# Matching charge and shape on a nitrogen assimilation regulatory protein

This site asks a binder to handle different kinds of chemistry side by side. A cluster of acidic side chains, costly to pull out of water, lies next to a largely hydrophobic surface, with small polar residues and basic loops around it. The target is a nitrogen assimilation regulatory protein from Pirellulaceae, possibly a single domain of it.

Target sequence: MPVNKQAHVVIVEDDPDVRDSLCAIITALGHQCVAFESAEKTLCYQELADCDCLLVDFNLPGMSGTDFLQEVQQFSDPPPACLYTGRVDPRIHDAAAGLQNTLVLEKGNDSNSIANYLQQLLDQSH

The binder is an 85-residue miniprotein that meets the target mainly through its second and fourth helices.

Starting binder sequence: SLLEEAEEELEESDEVIEEMEQEENPKPGAKRVLEALRRQAAKMRELLAELESLPPEEREERKDVRASLAKRVDFVRLIIAYLRQ

In silico complex, binder last:
């Protein structure tokens, strides 16, 4: 396997148990995971613009996942992103339509795993 | 319903935990993922118990608890799918 399949994934998720669970899956898939509890803290991360993809909770307190991605879109080479939600929320599709290079992971009763979505994002960035 | 989905995923998580505990050659990182599954399942049980202690009409009003439960159901499904591959 080529070494360049190991990715730097940044997560924005306010729930500490969900944050840990996502990081556990991502590291089990062989990727580097850095996670933040808020959009504000993530914007202060020095390597944010250099990450390979973003996983962002749609429903963040404070700065929303959508507002965060709007800030990220101002980078010269913004990383691809996934907005995810634990519930069906029709607002997420409207929010994602205004963002470039952003995929939506809705309510998960799909056989697709987060691994499949991560691979899809990484394929688009590479 | 959400509560029924959560109960189903908790049953499935118990089966997966038992299967993985019997695995002699686990995938790299499976131990950390299994620990995350246990923590998620434990939290889901707490949230279910909280909702079930309320009259049905009050359960729909606890949007914060219901949102947290729904998110965890989704992530438990993802963890189980990963572990069974």
């Amino acid at each position: 396997m080529p070494v360049n399949k190991q990715a730097h994934v940044v997560i924005v998720e306010d729930d500490p148990d969900v944050r840990d669970s996502l990081c556990a899956i991502i590291t089990a898939l062989g990727h580097q995971c850095v996670a933040f509890e808020s959009a504000e803290k993530t914007l202060c991360y020095q390597e944010l613009a250099d990450c390979d993809c973003l996983l962002v909770d749609f429903n963040l307190p404070g700065m929303s996942g959508t507002d965060f991605l709007q800030e990220v879109q101002q980078f010269s080479d913004p990383p691809p992103a996934c907005l995810y939600t634990g519930r069906v929320d029709p607002r997420i599709h409207d929010a994602a339509a205004g963002l470039q290079n952003t995929l939506v992971l809705e309510k998960g009763n799909d056989s697709n795993s987060i691994a499949n979505y991560l691979q899809q994002l990484l394929d688009q960035s590479h | 319903s959400l509560l029924e989905e959560a109960e189903e995923e908790l049953e499935e998580s118990d089966e997966v935990i038992e299967e993985m505990e019997q695995e002699e050659n686990p995938k790299p990182g499976a131990k950390r993922v299994l620990e995350a599954l246990r923590r998620q399942a434990a939290k889901m049980r707490e949230l279910l118990a909280e909702l079930e202690s309320l009259p049905p009409e009050e359960r729909e009003e606890r949007k914060d608890v219901r949102a947290s439960l729904a998110k965890r159901v989704d992530f438990v499904r993802l963890i189980i799918a990963y572990l069974r591959q």

Every structure and outcome here reflects a computer prediction of the interface, and none is a laboratory measurement. Each variant is built on the best design so far. All swaps are in the binder, and target residues are always identified as such.

## The charged contacts of helices 2 and 4

The binder is changed by proline in place of Arg66 and isoleucine in place of Lys71. What follows is an impairment of predicted binding. In the starting design, Lys71 forms salt bridges with target Glu13 and Asp57, while Arg66 has no steady partner. The variant cannot be placed reliably on the target. Isoleucine cannot pair with acids, and proline may distort helix 4, so either swap could be responsible.

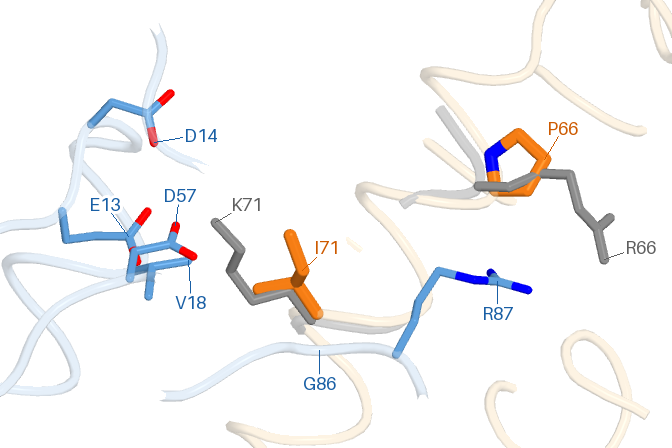
Isoleucine in place of Lys71 and proline in place of Arg66, overlaid on the earlier pose near target Glu13, Asp57 and Arg87, with old side chains gray, new ones orange and target residues blue. These views use one predicted model apiece and draw its polar contacts as dashes; some don't hold up in repeat predictions, and the text doesn't count them.

Compared with the starting design, the binder carrying tyrosine in place of Arg32 and threonine in place of Gln85 shows a large loss of predicted affinity. Arg32 pairs with target Asp20 and rests on target Ala24, whereas Gln85 makes no lasting contact. No dependable binding arrangement emerges, so blaming the missing salt bridge is an inference.

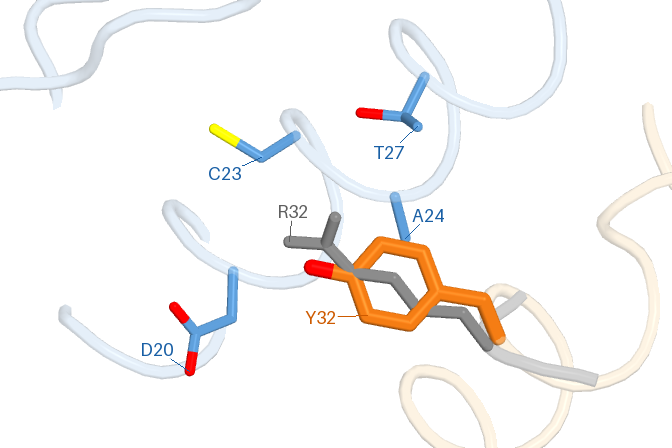
Tyrosine in place of Arg32, near target Asp20 and Ala24.

## Helix 4 and the hydrophobic surface

With methionine in place of Asp74 and phenylalanine in place of Tyr82, the result is a large gain in predicted binding. Asp74 lies against target Gly86 and Lys107, while methionine spreads over target Tyr84, Thr85, Gly86 and Leu105, plausibly sparing the cost of burying a charge. Phe82 stays against target Ala28 and Leu29 but gives up tyrosine's hydrogen bond to the target backbone. Lys71 also gains a salt bridge to target Asp14. Both swaps are carried forward and share the credit.

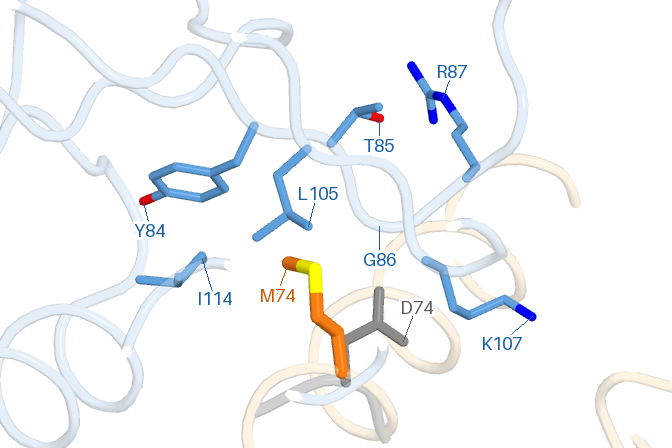
Methionine in place of Asp74, near target Tyr84, Thr85, Gly86 and Leu105.

Introducing phenylalanine in place of Arg32 and tyrosine in place of Phe75 is predicted to lower binding sharply. Phe75 normally sits among target Val18, Leu22 and Tyr84, where an added hydroxyl might be buried without a partner. Position 32 also loses the charge that pairs with target Asp20. The variant's placement is too uncertain to distinguish these explanations.

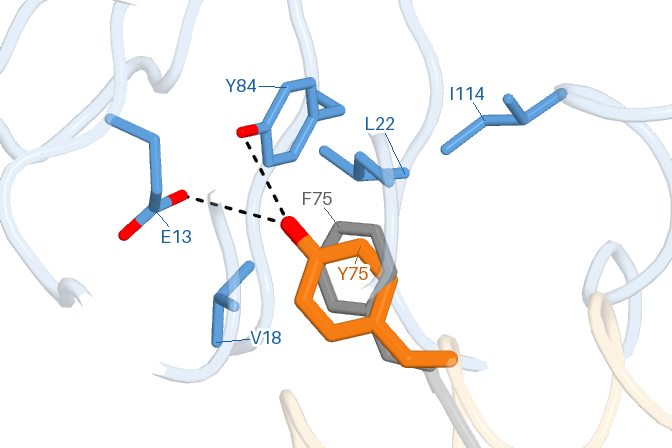
Tyrosine in place of Phe75, near target Val18, Leu22 and Tyr84.

The binder next takes arginine in place of Ala36 and phenylalanine in place of Leu78, and modelled binding is impaired. Arg36 touches target Ser21, as alanine does. Phe78 keeps leucine's contact with target Ile114 and adds target Ile25 and Asn112, but Arg32 loses its bridge to target Asp20. The added bulk may shift the helices, a reminder that more contact need not mean a better fit.

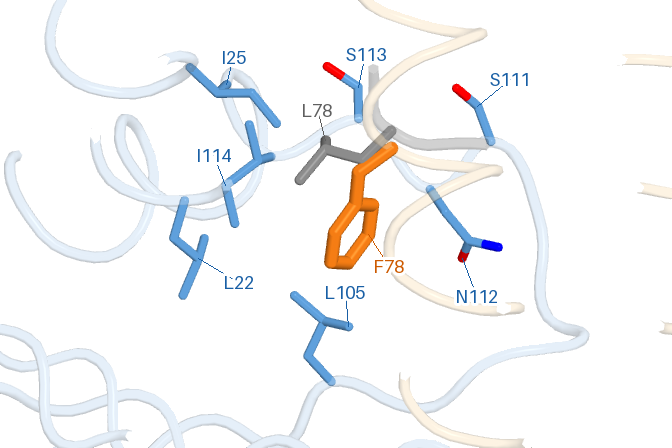
Phenylalanine in place of Leu78, near target Ile25, Asn112 and Ile114.

Against the best design so far, the binder with tryptophan in place of Val33 and phenylalanine in place of Lys71 shows a large loss of computed affinity. Val33 fits against target Ala24 and Ile25, and Lys71 pairs with target Glu13, Asp14 and Asp57. The variant has no trustworthy placement, but crowding by tryptophan and acids left without a countercharge are both plausible causes.

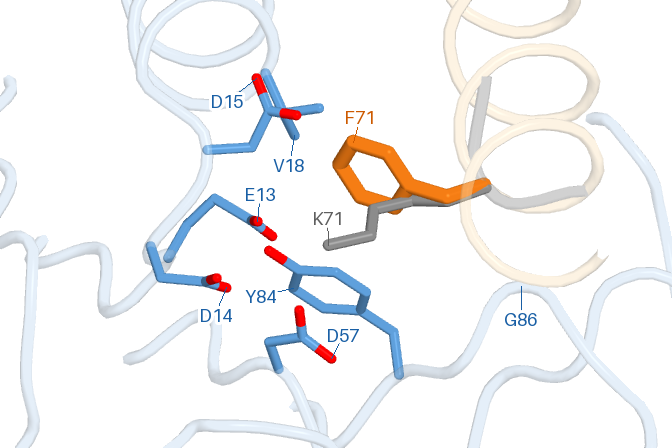
Phenylalanine in place of Lys71, overlaid on the earlier pose near target Glu13, Asp14 and Asp57.

For methionine in place of both Glu5 and Phe82, the result is a loss of predicted binding. Glu5, on helix 1, forms a salt bridge with target Lys107, while Met5 finds no steady partner. Met82 keeps target Leu29 but trades target Ala28 for Ile25, and Lys71 loses target Asp14. The lost charge pairs may matter, as may exchanging a rigid ring for a flexible chain.

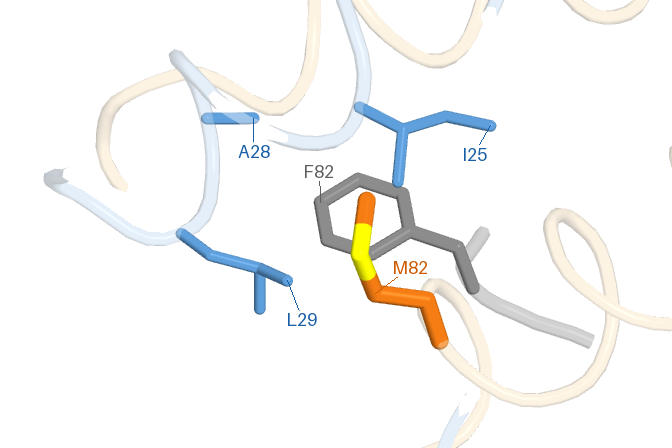
Methionine in place of Phe82, near target Ile25, Ala28 and Leu29.

## The acidic cluster and the neighbouring strand

Introducing tyrosine in place of Lys71 and leucine in place of Met74 is expected to lower binding. Tyrosine hydrogen-bonds to target Glu13 and Asp57, but cannot offset their charge as lysine's salt bridges do. Of the patch that methionine covers, Leu74 retains only target Gly86. Either change could contribute.

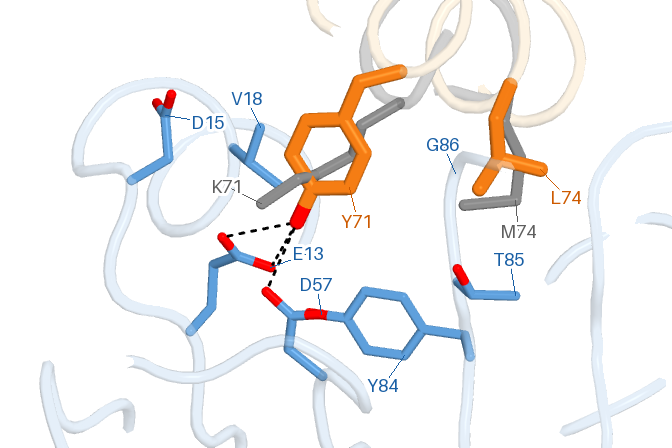
Tyrosine in place of Lys71 and leucine in place of Met74, near target Glu13, Asp57, Tyr84 and Gly86.

The binder is changed by isoleucine in place of Val33 and aspartate in place of Met74, and predicted binding is severely impaired. Ile33 keeps target Ala24 but loses target Ile25. Asp74 gives up methionine's packing and only grazes target Gly86, Arg87 and Lys107. Since Phe82 is still present, this supports a role for Met74 in the earlier gain, although the swap at 33 clouds the comparison.

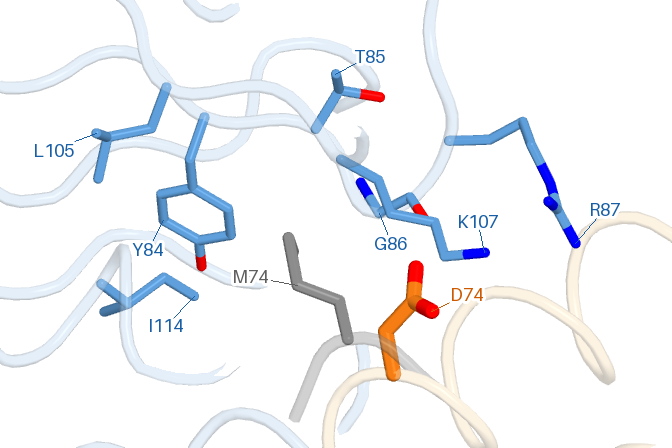
Aspartate in place of Met74, near target Tyr84, Gly86, Arg87 and Lys107.

## Around target Ser21

With histidine in place of Gln40 and asparagine in place of Ile79, the result is a gain in predicted binding. His40 keeps glutamine's hydrogen bond to target Ser21, drops the one to the backbone of target Asp17, and settles against target Val18 and Ser21. Ile79 hardly reaches the target, whereas Asn79 hydrogen-bonds to that same serine. Satisfying this hydroxyl from both helices may explain the gain, which comes despite Lys71 losing contact with target Val18. Both swaps are carried forward.

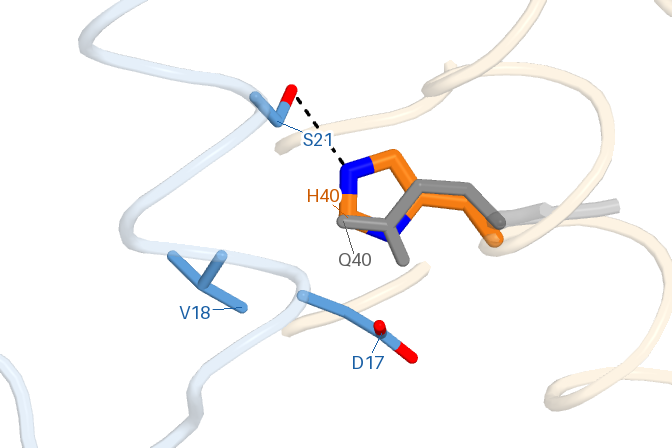
Histidine in place of Gln40, near target Asp17, Val18 and Ser21.

## The loops around the site

Compared with this new best design so far, the binder carrying threonine in place of Lys63 and histidine in place of Arg72 shows essentially no change in predicted affinity. Lys63 has no steady contact, and Thr63 merely brushes target Arg87. Arg72's salt bridges to target Asp15 and Asp17 give way to a histidine hydrogen bond with target Asp15, suggesting that some salt bridges are replaceable. Neither swap is kept.

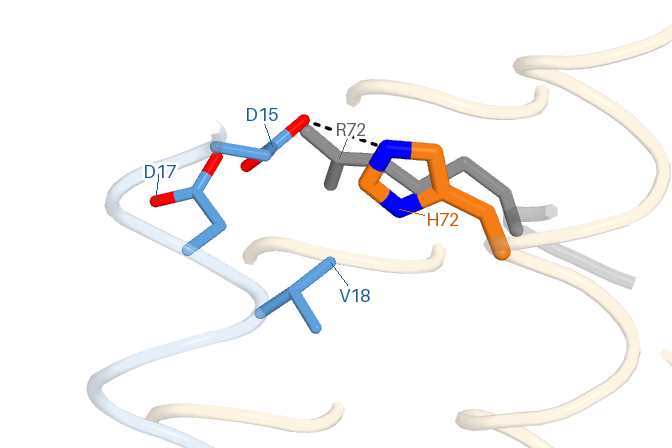
Histidine in place of Arg72, near target Asp15 and Asp17.

Introducing threonine in place of Lys63 with glutamate in place of Arg77 is predicted to lower binding greatly. Thr63 is tolerated in the previous variant, so suspicion falls on Glu77. Arg77 simply leans on target Ser111, and the variant cannot be positioned with confidence, so the contacts do not explain so large a loss. Reversing a charge near an acidic target is a possible cause.

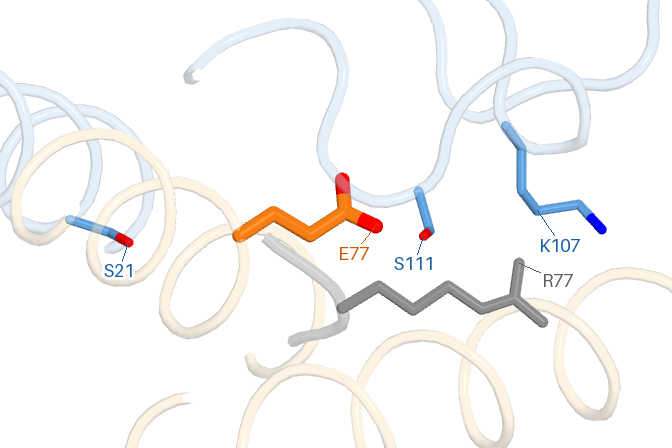
Glutamate in place of Arg77, overlaid on the earlier pose near target Lys107 and Ser111.

The binder takes glutamate in place of Leu2 and isoleucine in place of Met74, with no net effect on modelled binding. Position 2 only skims target Lys107 either way. Met74, which at this stage rests on target Thr85, yields to an isoleucine touching target Lys107 and Ile114, and Asp64 gains a salt bridge to target Arg87. Another hydrophobic residue can apparently serve at 74, but the swaps are not adopted.

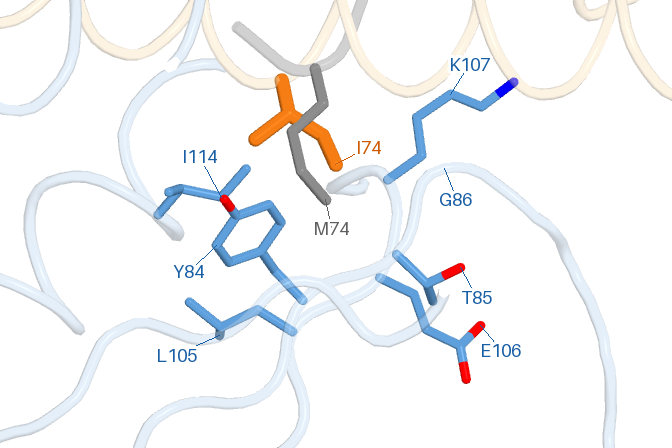
Isoleucine in place of Met74, near target Thr85, Lys107 and Ile114.

Relative to the best design so far, the binder with valine in place of Arg32 and glycine in place of Met74 shows a large loss of predicted affinity. Val32 still touches target Asp20 and Ala24 but forms no salt bridge, and Gly74 has no side chain to reach target Thr85. His40 also loses its hold on target Ser21, and Val33 on target Ala24, suggesting that the disturbance spreads along helix 2.

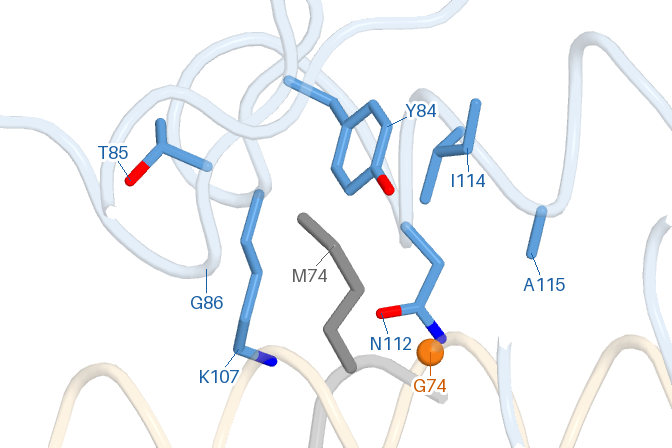
Glycine in place of Met74, near target Tyr84, Thr85 and Gly86.

## Along the target's first helix

For histidine in place of Arg72 and isoleucine in place of Val73, predicted binding is about level with the best design so far. His72 again substitutes a hydrogen bond to target Asp15 for arginine's salt bridges, and position 73 has no steady contact in either form. This strengthens the inference that 72 need not be arginine. Neither swap is retained.

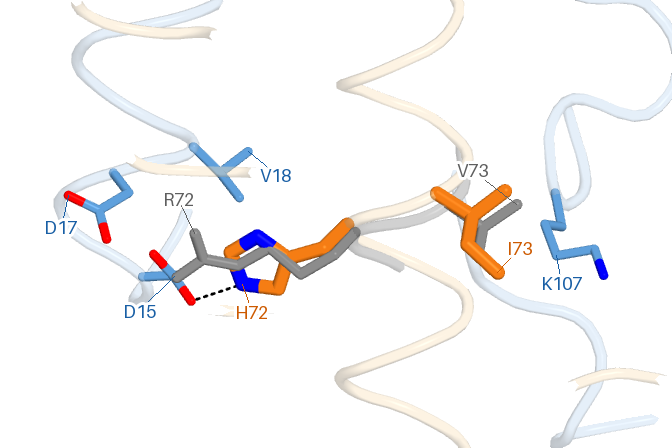
Histidine in place of Arg72 and isoleucine in place of Val73, with target Asp15, Asp17, Val18 and Lys107.

Introducing tyrosine in place of Val33 and leucine in place of Ala81 is expected to lower binding steeply. Tyr33 adds a hydrogen bond to the backbone of target Ala24 but loses target Ile25, and Leu81 newly reaches target Asn112. Meanwhile Ala36 and His40 stop packing against target Ser21, and Phe82 leaves target Ala28. The larger side chains may be propping the surfaces apart.

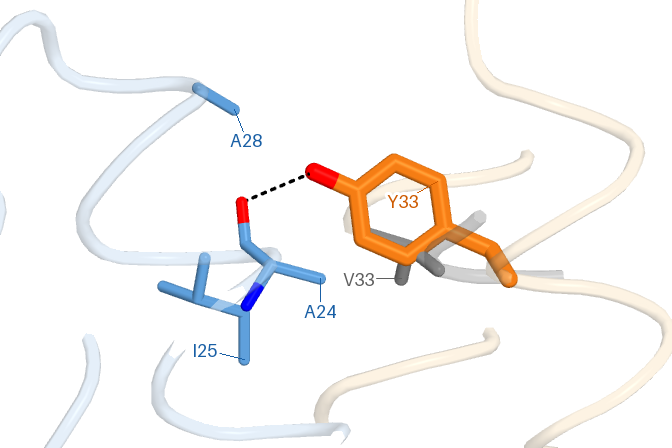
Tyrosine in place of Val33, near target Ala24, Ile25 and Ala28.

The binder is changed by lysine in place of both Arg39 and Phe75. What follows is a severe impairment of predicted binding. Arg39 pairs with target Asp17 and Asp20, and Phe75 nestles among target Val18, Leu22, Tyr84 and Ile114. The variant yields no reliable complex. Lysine preserves the charge at 39 but brings a charge to a hydrophobic pocket at 75, making the latter the likelier cause.

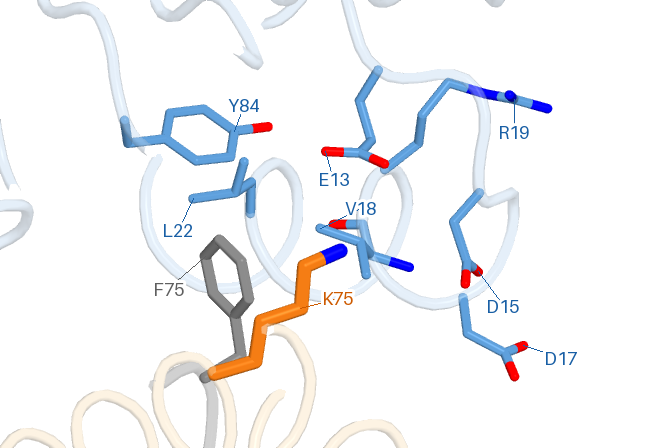
Lysine in place of Phe75, overlaid on the earlier pose near target Val18, Leu22 and Tyr84.

## The whole interface

The best design overall carries histidine in place of Gln40, methionine in place of Asp74, asparagine in place of Ile79 and phenylalanine in place of Tyr82. It is predicted to bind far better than the start, and its interface is modelled with confidence.

Final binder sequence: SLLEEAEEELEESDEVIEEMEQEENPKPGAKRVLEALRRHAAKMRELLAELESLPPEEREERKDVRASLAKRVMFVRLNIAFLRQ

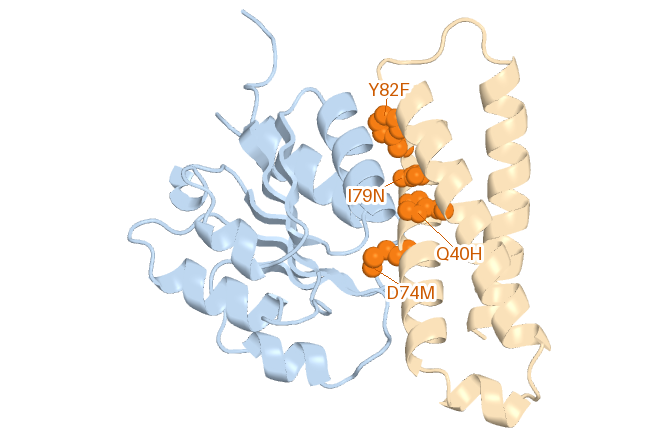
The final complex, with the target pale blue, the binder pale orange and the side chains that differ from the start as orange spheres.

Because the swaps come in pairs, preferences at single positions remain inferences. On helix 4, the predictions favor lysine at 71 against target Glu13, Asp14 and Asp57, followed by a hydrophobic face: methionine or isoleucine at 74, phenylalanine at 75, leucine at 78 and phenylalanine at 82. On helix 2, they favor arginine at 32 beside target Asp20, with Arg39 also meeting that acid, and compact residues at 33 and 36. Between the helices, they favor hydrogen-bonding partners for target Ser21, supplied here by His40 and Asn79.

Positions 2, 63, 72 and 73 appear to tolerate the swaps tried. The predictions argue against removing the positive charge at 32 or 71, reversing it at 77, putting aspartate or glycine at 74, adding polarity at 75, and forcing bulky side chains into places where the helices already sit close to the target.